Q: The target is a DUF4286 family protein from Sphingobacterium: MYLYNISILVESPVHDTFLHWLQSEWLPSIRHDVKFLKMLDTPHEGHTYCVQLVVNSENDIRIFRDDHLVALQQYIGTHYGEKVFLFDSTMEYLSGQ

The starting antibody Fv, with heavy (HC) and light (LC) chains each numbered sequentially, is: VH: QVQLVQSGAEVKKPGSSVKVSCKASGGSSSNSALSWVRQAPGQGLEWMGGILHMFGTTNYAQKFQGRVTITADESTSTAYMELSSLRSEDTAVYYCARSRRPSWLLSPFRVWGQGTMVTVSS VL: QSVLTQPPSVSGAPGQRVTISCTGGNSKIGLKGVVHWYQQLPGAAPKLLIYGIHFRPSGVPDRFSGSQSGTSASLAITGLQADDEADYYCQSYDVSLEEDFFGGGTQLTVL

Predicted starting complex, target first:
């Protein structure tokens, strides 16, 4: 069982416009149960959000990337350049917890 | 402003290994992704792999998996690329290149080293 | 060969417009990637020319422009100058394969 996390770092000048698109278009388009979180203890510049999902296999993460991360990356790259930034990570649940 | 300064040219025999260094001067490298890109004579650019300095996380092109090792030394702001089992086809200029942010995503190569010529000859 | 396909060469006269294409395979550039462009002058390291399809780094003149549509990206150079004679590469990161890819490169000749 795996946790897949996408961190989204947004510069303040573009924050409201980007967040509106994210919540009105991209997040509703996702065909998976995801958690949408705001990071409270961020570095001093911009805003950080996380999109997280729990899946049973690494193949499900690849499918999520193909279905949803590609679209997010393309939109950000096209409209925001380096003013919005992405970082992803994959974590495995350890047994005996 | 950050500059990337690479180690000097090398001549190697087939079957040996080469280790090329890439030192960042004028700033910290902890907030970047560093990639290695090679170019054989008269040929195009080829991405080999890279490292996220902050976490030591490596990512290798499938073609070089098992032959390339990328490491970093934070205390010296220096990254290394080691290529093993050298062949004549590995004769190329090897570049290091740095992104602005510590991620593979949306990360153009903003700063390039001067290149290191590696010649593999028998 | 390269996953990203570029014409091997293009040419133009001074003052003209040239266009360099970058075409992905079925699932890579038009579906999965954002294209960046690099200029490599003879004997020099590559230099970032266009990022995020159409953004120019500081110091790159506005006669260089980029676009992307479907499975294809394009670099346009207007007001062609002798100093534009170089090799040009597209590049994109594939989030599914978790690899960066360069196009095969395009040699621009100014006649």
């Amino acid at each position: 069982m795996y946790l897949y996390n996408i961190s989204i770092l947004v510069e303040s000048p573009v924050h409201d416009t980007f967040l509106h698109w994210l919540q009105s278009e991209w997040l509703p388009s996702i065909r998976h149960d995801v958690k949408f979180l705001k990071m409270l203890d961020t570095p001093h510049e911009g805003h950080t959000y996380c999109v997280q999902l729990v899946v049973n296999s690494e193949n499900d993460i690849r499918i999520f990337r193909d279905d949803h991360l590609v679209a997010l990356q393309q939109y950000i790259g096209t409209h925001y350049g380096e003013k919005v930034f992405l970082f992803d990570s994959t974590m495995e649940y350890l047994s005996g917890q | 402003q950050v500059q990337l300064v690479q180690s000097g040219a090398e001549v190697k025999k087939p079957g040996s290994s080469v280790k090329v260094s890439c030192k960042a001067s004028g700033g910290s490298s902890s907030n970047s992704a560093l990639s290695w890109v090679r170019q054989a004579p008269g040929q195009g650019l080829e991405w080999m792999g890279g490292i996220l300095h902050m976490f030591g996380t490596t990512n290798y092109a499938q073609k070089f998996q098992g032959r390339v090792t990328i490491t970093a030394d934070e205390s010296t702001s220096t990254a290394y690329m080691e290529l093993s089992s050298l062949r004549s086809e590995d004769t190329a200029v090897y570049y290091c290149a740095r992104s602005r942010r510590p991620s593979w995503l949306l990360s153009p190569f903003r700063v390039w080293g001067q290149g290191t010529m590696v010649t593999v000859s028998s | 060969q390269s996953v990203l396909t570029q014409p091997p060469s293009v040419s133009g006269a001074p003052g003209q417009r040239v266009t360099i294409s970058c075409t992905g395979g079925n699932s890579k550039i038009g579906l999965k990637g954002v294209v960046h462009w690099y200029q490599q002058l003879p004997g020099a390291a590559p230099k970032l020319l266009i990022y995020g399809i159409h953004f120019r780094p500081s110091g790159v003149p506005d006669r260089f422009s980029g676009s992307q549509s479907g499975t294809s990206a394009s670099l346009a150079i207007t007001g062609l100058q002798a100093d534009d004679e170089a090799d040009y590469y597209c590049q994109s990161y594939d989030v599914s394969l978790e690899e960066d890819f360069f196009g095969g490169g395009t040699q621009l000749t100014v006649l």

A: Every structure and change in binding here is a computational prediction, unconfirmed by measurement.

Q: How would you characterise the impact of LC S96->V and LC L97->V on the bound state?

A: It is predicted to be stabilised, so this variant becomes the incumbent. In CDR-L3, LC V96 trades serine's hydrogen bond to target D66 for packing against target R62 and D66. LC position 97 has no lasting contact either way, while HC L106 gains a backbone hydrogen bond to target Q73. Neither mutation can be credited alone.

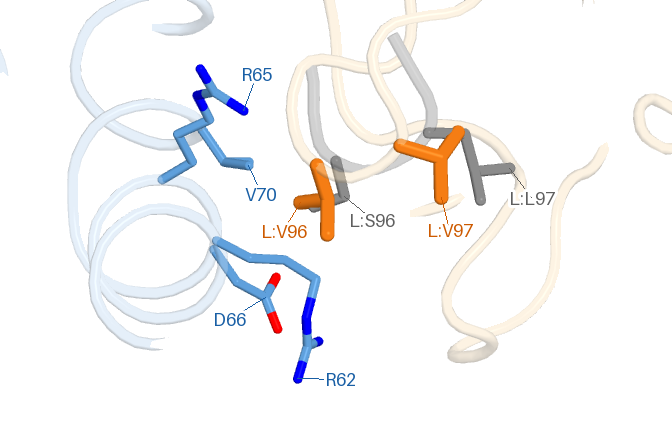
LC S96->V and LC L97->V, with old side chains gray, new ones orange, and target R62, R65, D66 and V70 blue. The close-ups each come from a single predicted structure, whose polar contacts are dashed; only those that persist from model to model count as bonds in the text.

Q: What is your best estimate of whether HC S103->G with LC Y93->F strengthens, weakens or preserves binding?

A: Weakens, by this estimate. HC S103 in CDR-H3 hydrogen-bonds to the backbone of target L86 and rests against neighbouring F85 and F87. Glycine only grazes F87, probably loosening the loop's attachment to this strand. Either ring at LC position 93 just brushes target Q73.

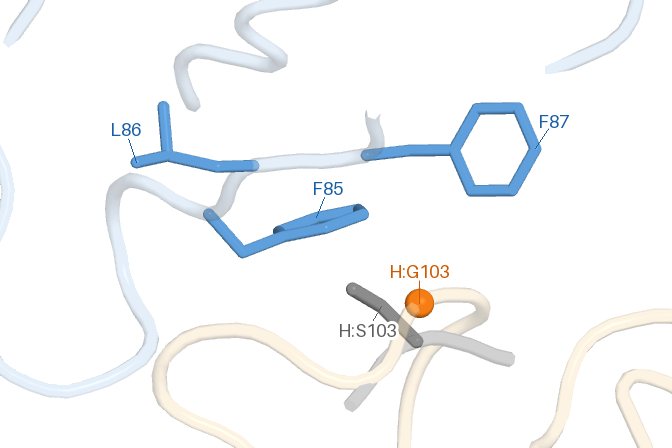
HC S103->G beside target F85, L86 and F87.

Q: Do HC R101->S and LC V95->T make this a better binder?

A: No, a worse one, as modelled. HC S101 still meets target F85 but lacks arginine's salt bridge to target E11 and hydrogen bond to the target E82 backbone. LC V95 packs against target L69, V70 and Q73, whereas the more polar threonine only skims that helix. Either loss could matter.

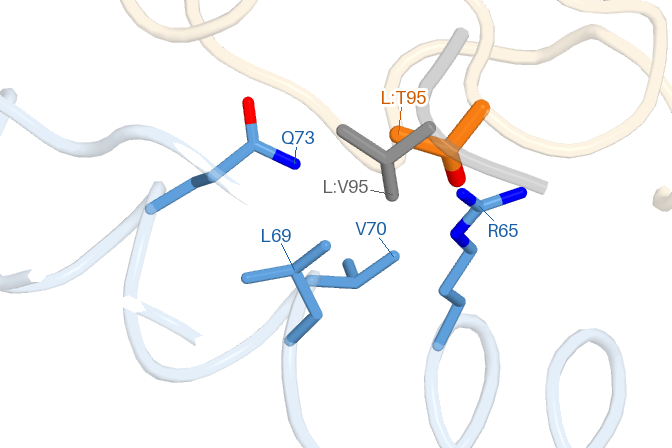
LC V95->T beside target R65, L69, V70 and Q73.

Q: Could HC L105->W and LC V95->Y give the binder a tighter hold?

A: No, a much looser hold is predicted. The larger residues add hydrogen bonds, HC W105 to target D88 and LC Y95 to target R65 and D66. However, HC R100 loses its salt bridge to target E82, and HC S103 its packing against target F85 and F87. The bulk may displace CDR-H3.

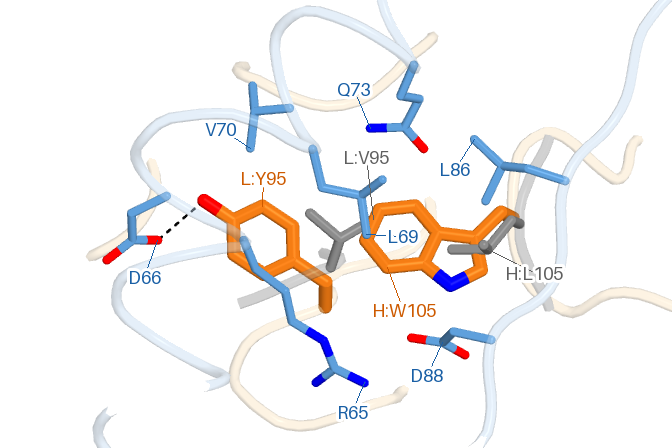
HC L105->W and LC V95->Y among target R65, D66, L69, L86 and D88.

Q: Would LC G52->F and LC I53->Q disrupt binding?

A: Yes, predicted binding is weakened. These CDR-L2 positions start with only glancing contacts. LC F52 now lies against target G77, G81 and E82, and LC Q53 hydrogen-bonds to target T78 and the Q74 backbone. HC L106 loses its backbone bond to target Q73, but the contacts do not clearly explain the decline.

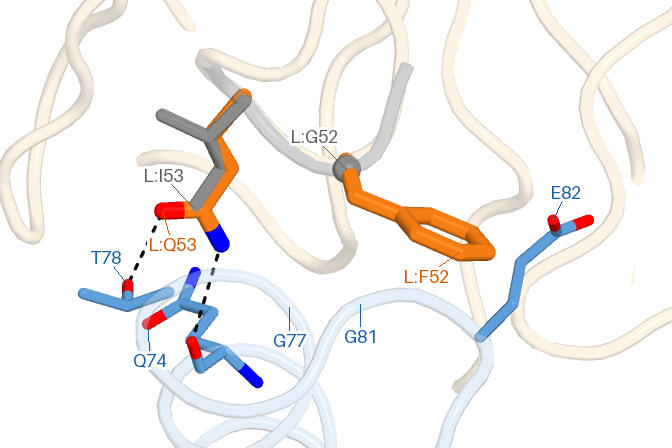
LC G52->F and LC I53->Q beside target Q74, G77, T78, G81 and E82.

Q: Does the variant with HC L105->I and LC G52->R bind more tightly than the incumbent?

A: Yes, more tightly by prediction, and both mutations carry forward. HC I105 keeps leucine's contacts with target L86 and D88 but gives up Q73 and F87. Where glycine hardly reached the target, LC R52 packs against target G77 and G81 and hydrogen-bonds to the backbone of G81 and V84. Arginine plausibly suits the carbonyls beyond the helix end, though its contribution is not isolated.

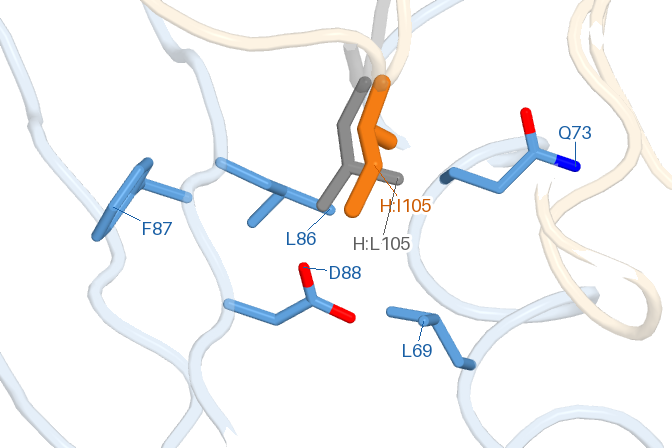
HC L105->I beside target L69, Q73, L86, F87 and D88.

Q: What impact do LC K32->Y and LC V96->Y have on the bound state?

A: It is strongly destabilised in the model. LC Y32 retains packing against target V70 and adds a backbone bond to target Q74, but cannot replace lysine's salt bridge to target D66. LC Y96 loses valine's contacts with target R62 and D66. Giving up both holds on D66 is a likely cost.

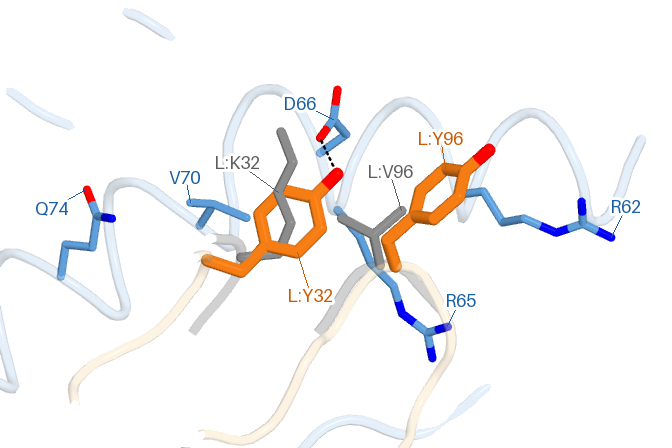
LC K32->Y and LC V96->Y with target R62, D66, V70 and Q74.

Q: Would you estimate that HC L106->R with LC Y51->S strengthens, weakens or preserves binding?

A: Weakens greatly, by this estimate. HC R106 leaves leucine's contact with target L86 and bonds to the backbone of target G81 and V84, while LC R52 loses its own bond to G81. The arginines may be competing for one site. LC S51 also lacks tyrosine's packing against target E82.

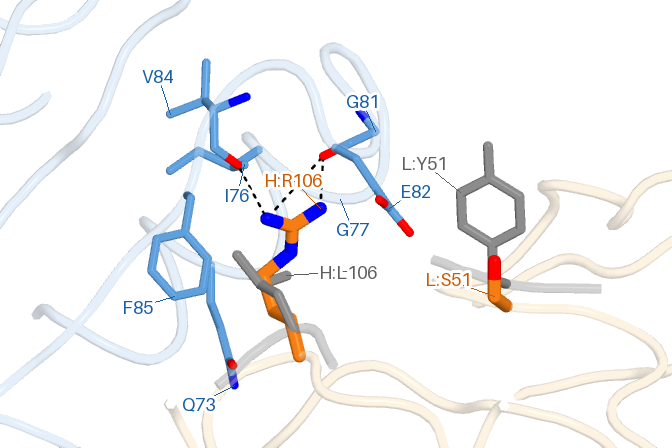
HC L106->R and LC Y51->S among target Q73, I76, G81, E82 and V84.

Q: Do HC R101->P and HC L106->I make a better binder?

A: No, a far worse one is predicted. HC I106 meets target Q73, I76 and L86 as leucine does. HC P101 still touches target F85, but loses the salt bridge to target E11 and the bond to the E82 backbone. Serine loses the same pair, suggesting that arginine's polar contacts matter.

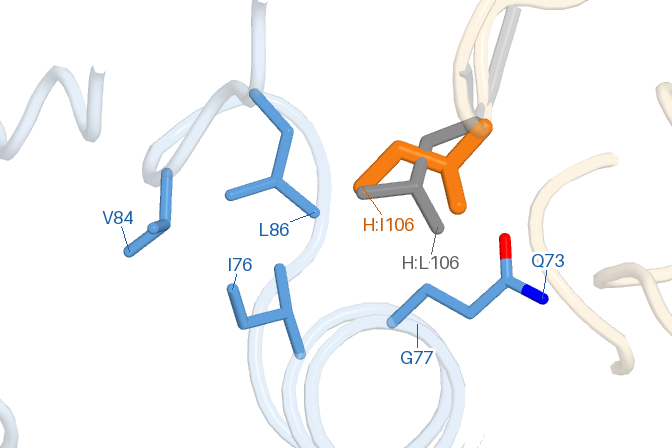
HC L106->I beside target Q73, I76 and L86.

Q: Could HC I105->S and LC G33->K tighten the hold on the target?

A: No, the modelled hold is much looser. Small, polar HC S105 only brushes target Q73 and L86, where isoleucine packs against L86 and D88. LC position 33 goes from grazing target Q73 to a backbone bond with Q74, apparently too little compensation.

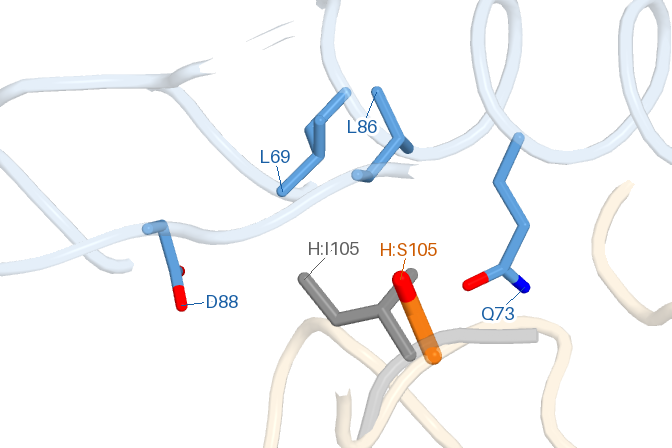
HC I105->S beside target L69, Q73, L86 and D88.

Q: Would HC S103->R and HC R110->G disrupt binding?

A: Yes, severely, according to the prediction. HC R103 keeps the bond to the target L86 backbone and shifts its packing from F87 to F85 and L86. Glycine removes the salt bridge from HC R110 to target E82, and HC R101 loses its bond to that residue's backbone, so weaker engagement of E82 may contribute.

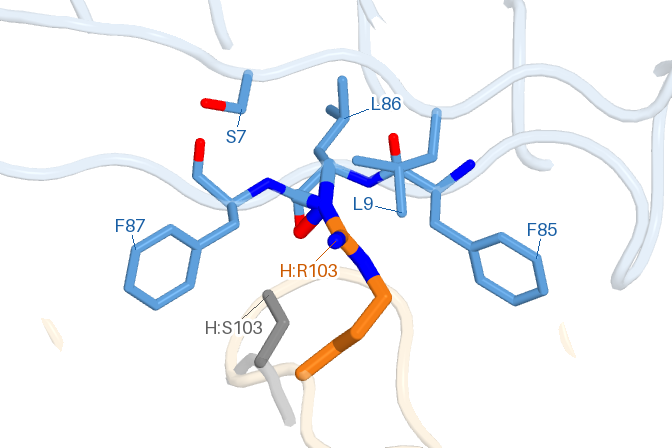
HC S103->R beside target F85, L86 and F87.

Q: Does the variant with HC L52->P and LC H54->K bind more tightly than the incumbent?

A: No, far less tightly, as computed. In the incumbent, LC H54 hydrogen-bonds to the target T78 backbone, and HC L52 has no persistent contact. The variant cannot be placed reliably on the target, so its contacts offer no explanation.

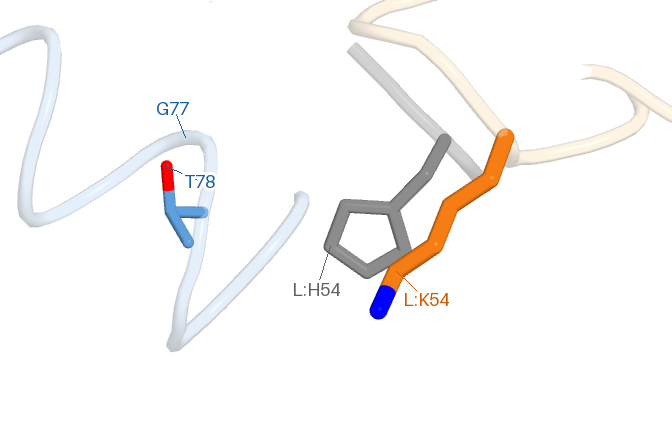
LC H54->K with target G77 and T78.

Q: How would you characterise the effect of HC R101->H and HC S103->P on the bound state?

A: It is predicted to be greatly destabilised, with no trustworthy bound arrangement. Chemistry suggests that histidine would struggle to replace arginine's salt bridge to target E11, and proline cannot donate a hydrogen bond to the target L86 backbone as serine can.

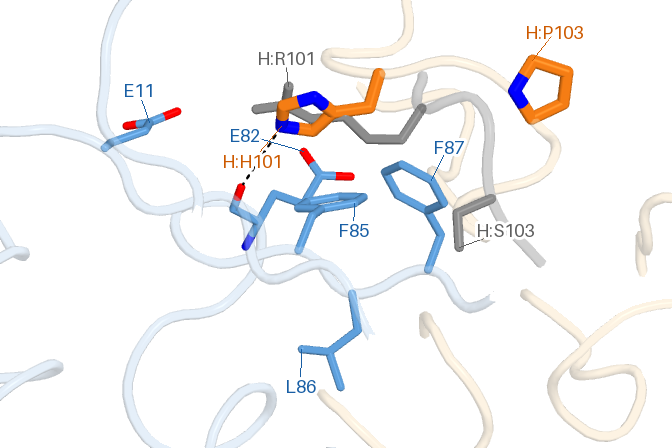
HC R101->H and HC S103->P with target E11, E82, F85, L86 and F87.

Q: By your best estimate, does LC Y51->H with LC I53->Y strengthen, weaken or preserve binding?

A: Roughly preserves it, by this estimate, so the incumbent stays. LC H51 rests against target E82 as tyrosine does. LC Y53 exchanges isoleucine's packing against target T78 for packing and a hydrogen bond at Q74, while LC Q68 switches its hydrogen bond from target Q74 to T78. These exchanges may cancel out.

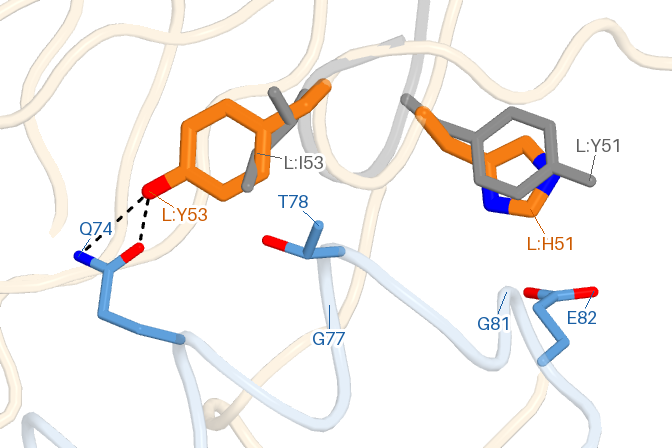
LC Y51->H and LC I53->Y beside target Q74, T78 and E82.

Q: Do HC T57->E and LC G30->E make this a better binder?

A: Yes, they are predicted to, and this variant becomes the incumbent. Neither original residue has a steady target contact, nor does HC E57. LC E30 sits near target D66, a pairing of like charges that would normally be unfavourable. The contacts do not explain the gain.

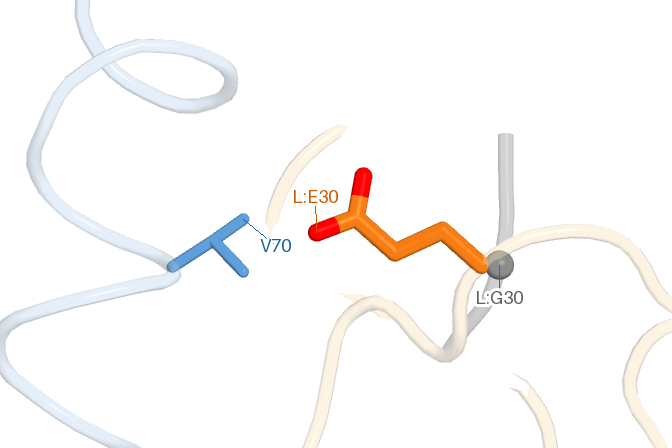
LC G30->E with target V70.

Q: Could LC G33->Q and LC I53->T give a tighter hold?

A: No, a much looser hold is expected. LC Q33, like glycine, only skims the target, and LC T53 loses isoleucine's packing against target T78. LC L31 and K32 gain backbone bonds to that helix, but LC V34 and Q68 lose their bonds to target Q73 and Q74. CDR-L1 may be settling less favourably.

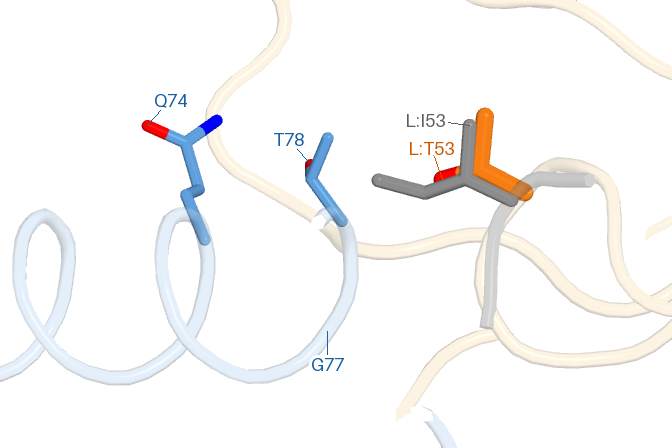
LC I53->T beside target Q74, G77 and T78.

Q: Would LC I53->L and LC V95->I disrupt binding?

A: Yes, predicted binding is badly disrupted. LC L53 still meets target T78, and LC I95 adds target Q73 to valine's contacts with L69 and V70. A backbone bond to target Q73 passes from LC V34 to LC K32. Such modest shifts do not account for so large a drop.

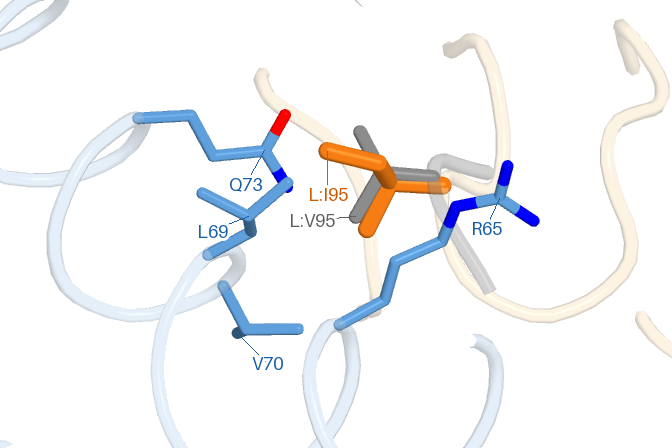
LC V95->I beside target R65, L69, V70 and Q73.

Q: Which design comes out best overall?

A: The incumbent carrying HC T57->E and L105->I, with LC G30->E, G52->R, S96->V and L97->V. It is predicted to bind far better than the start, and its interface is modelled with confidence. Its sequence is: VH: QVQLVQSGAEVKKPGSSVKVSCKASGGSSSNSALSWVRQAPGQGLEWMGGILHMFGETNYAQKFQGRVTITADESTSTAYMELSSLRSEDTAVYYCARSRRPSWILSPFRVWGQGTMVTVSS VL: QSVLTQPPSVSGAPGQRVTISCTGGNSKIELKGVVHWYQQLPGAAPKLLIYRIHFRPSGVPDRFSGSQSGTSASLAITGLQADDEADYYCQSYDVVVEEDFFGGGTQLTVL

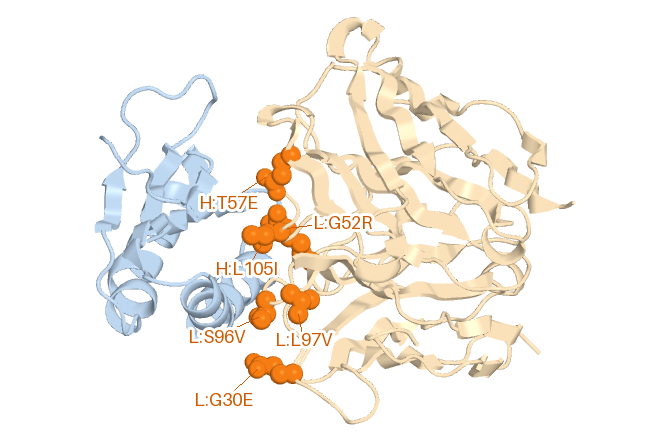
The final complex, with the target pale blue, the binder pale orange and side chains that differ from the start as orange spheres.

Q: What does this target want from a binder?

A: Mutations come in pairs here, so individual preferences are inferences. Along the target strand from F85 to D88, the predictions favour HC S103 for bonding to the backbone and medium-sized aliphatic side chains at HC I105 and L106. They also favour positive charges facing the target's acids: HC R101 at target E11, HC R100 and R110 at target E82, and LC K32 at target D66.

Against the target's helical stretch from R62 to V70, compact nonpolar LC V95 and V96 fare best. Around target G77 to V84, the predictions favour LC R52 donating hydrogen bonds to the backbone, a ring at LC position 51 against target E82, and LC I53 against target T78, although LC Y53 is tolerated alongside LC H51.

They argue against prolines or glycines at the CDR-H3 contacts, removing salt bridges, large aromatics at HC 105 or LC 95 and 96, and a rival arginine at HC 106. Extra contacts and conservative swaps can both accompany weaker predicted binding, so each mutation is best judged by the whole interface.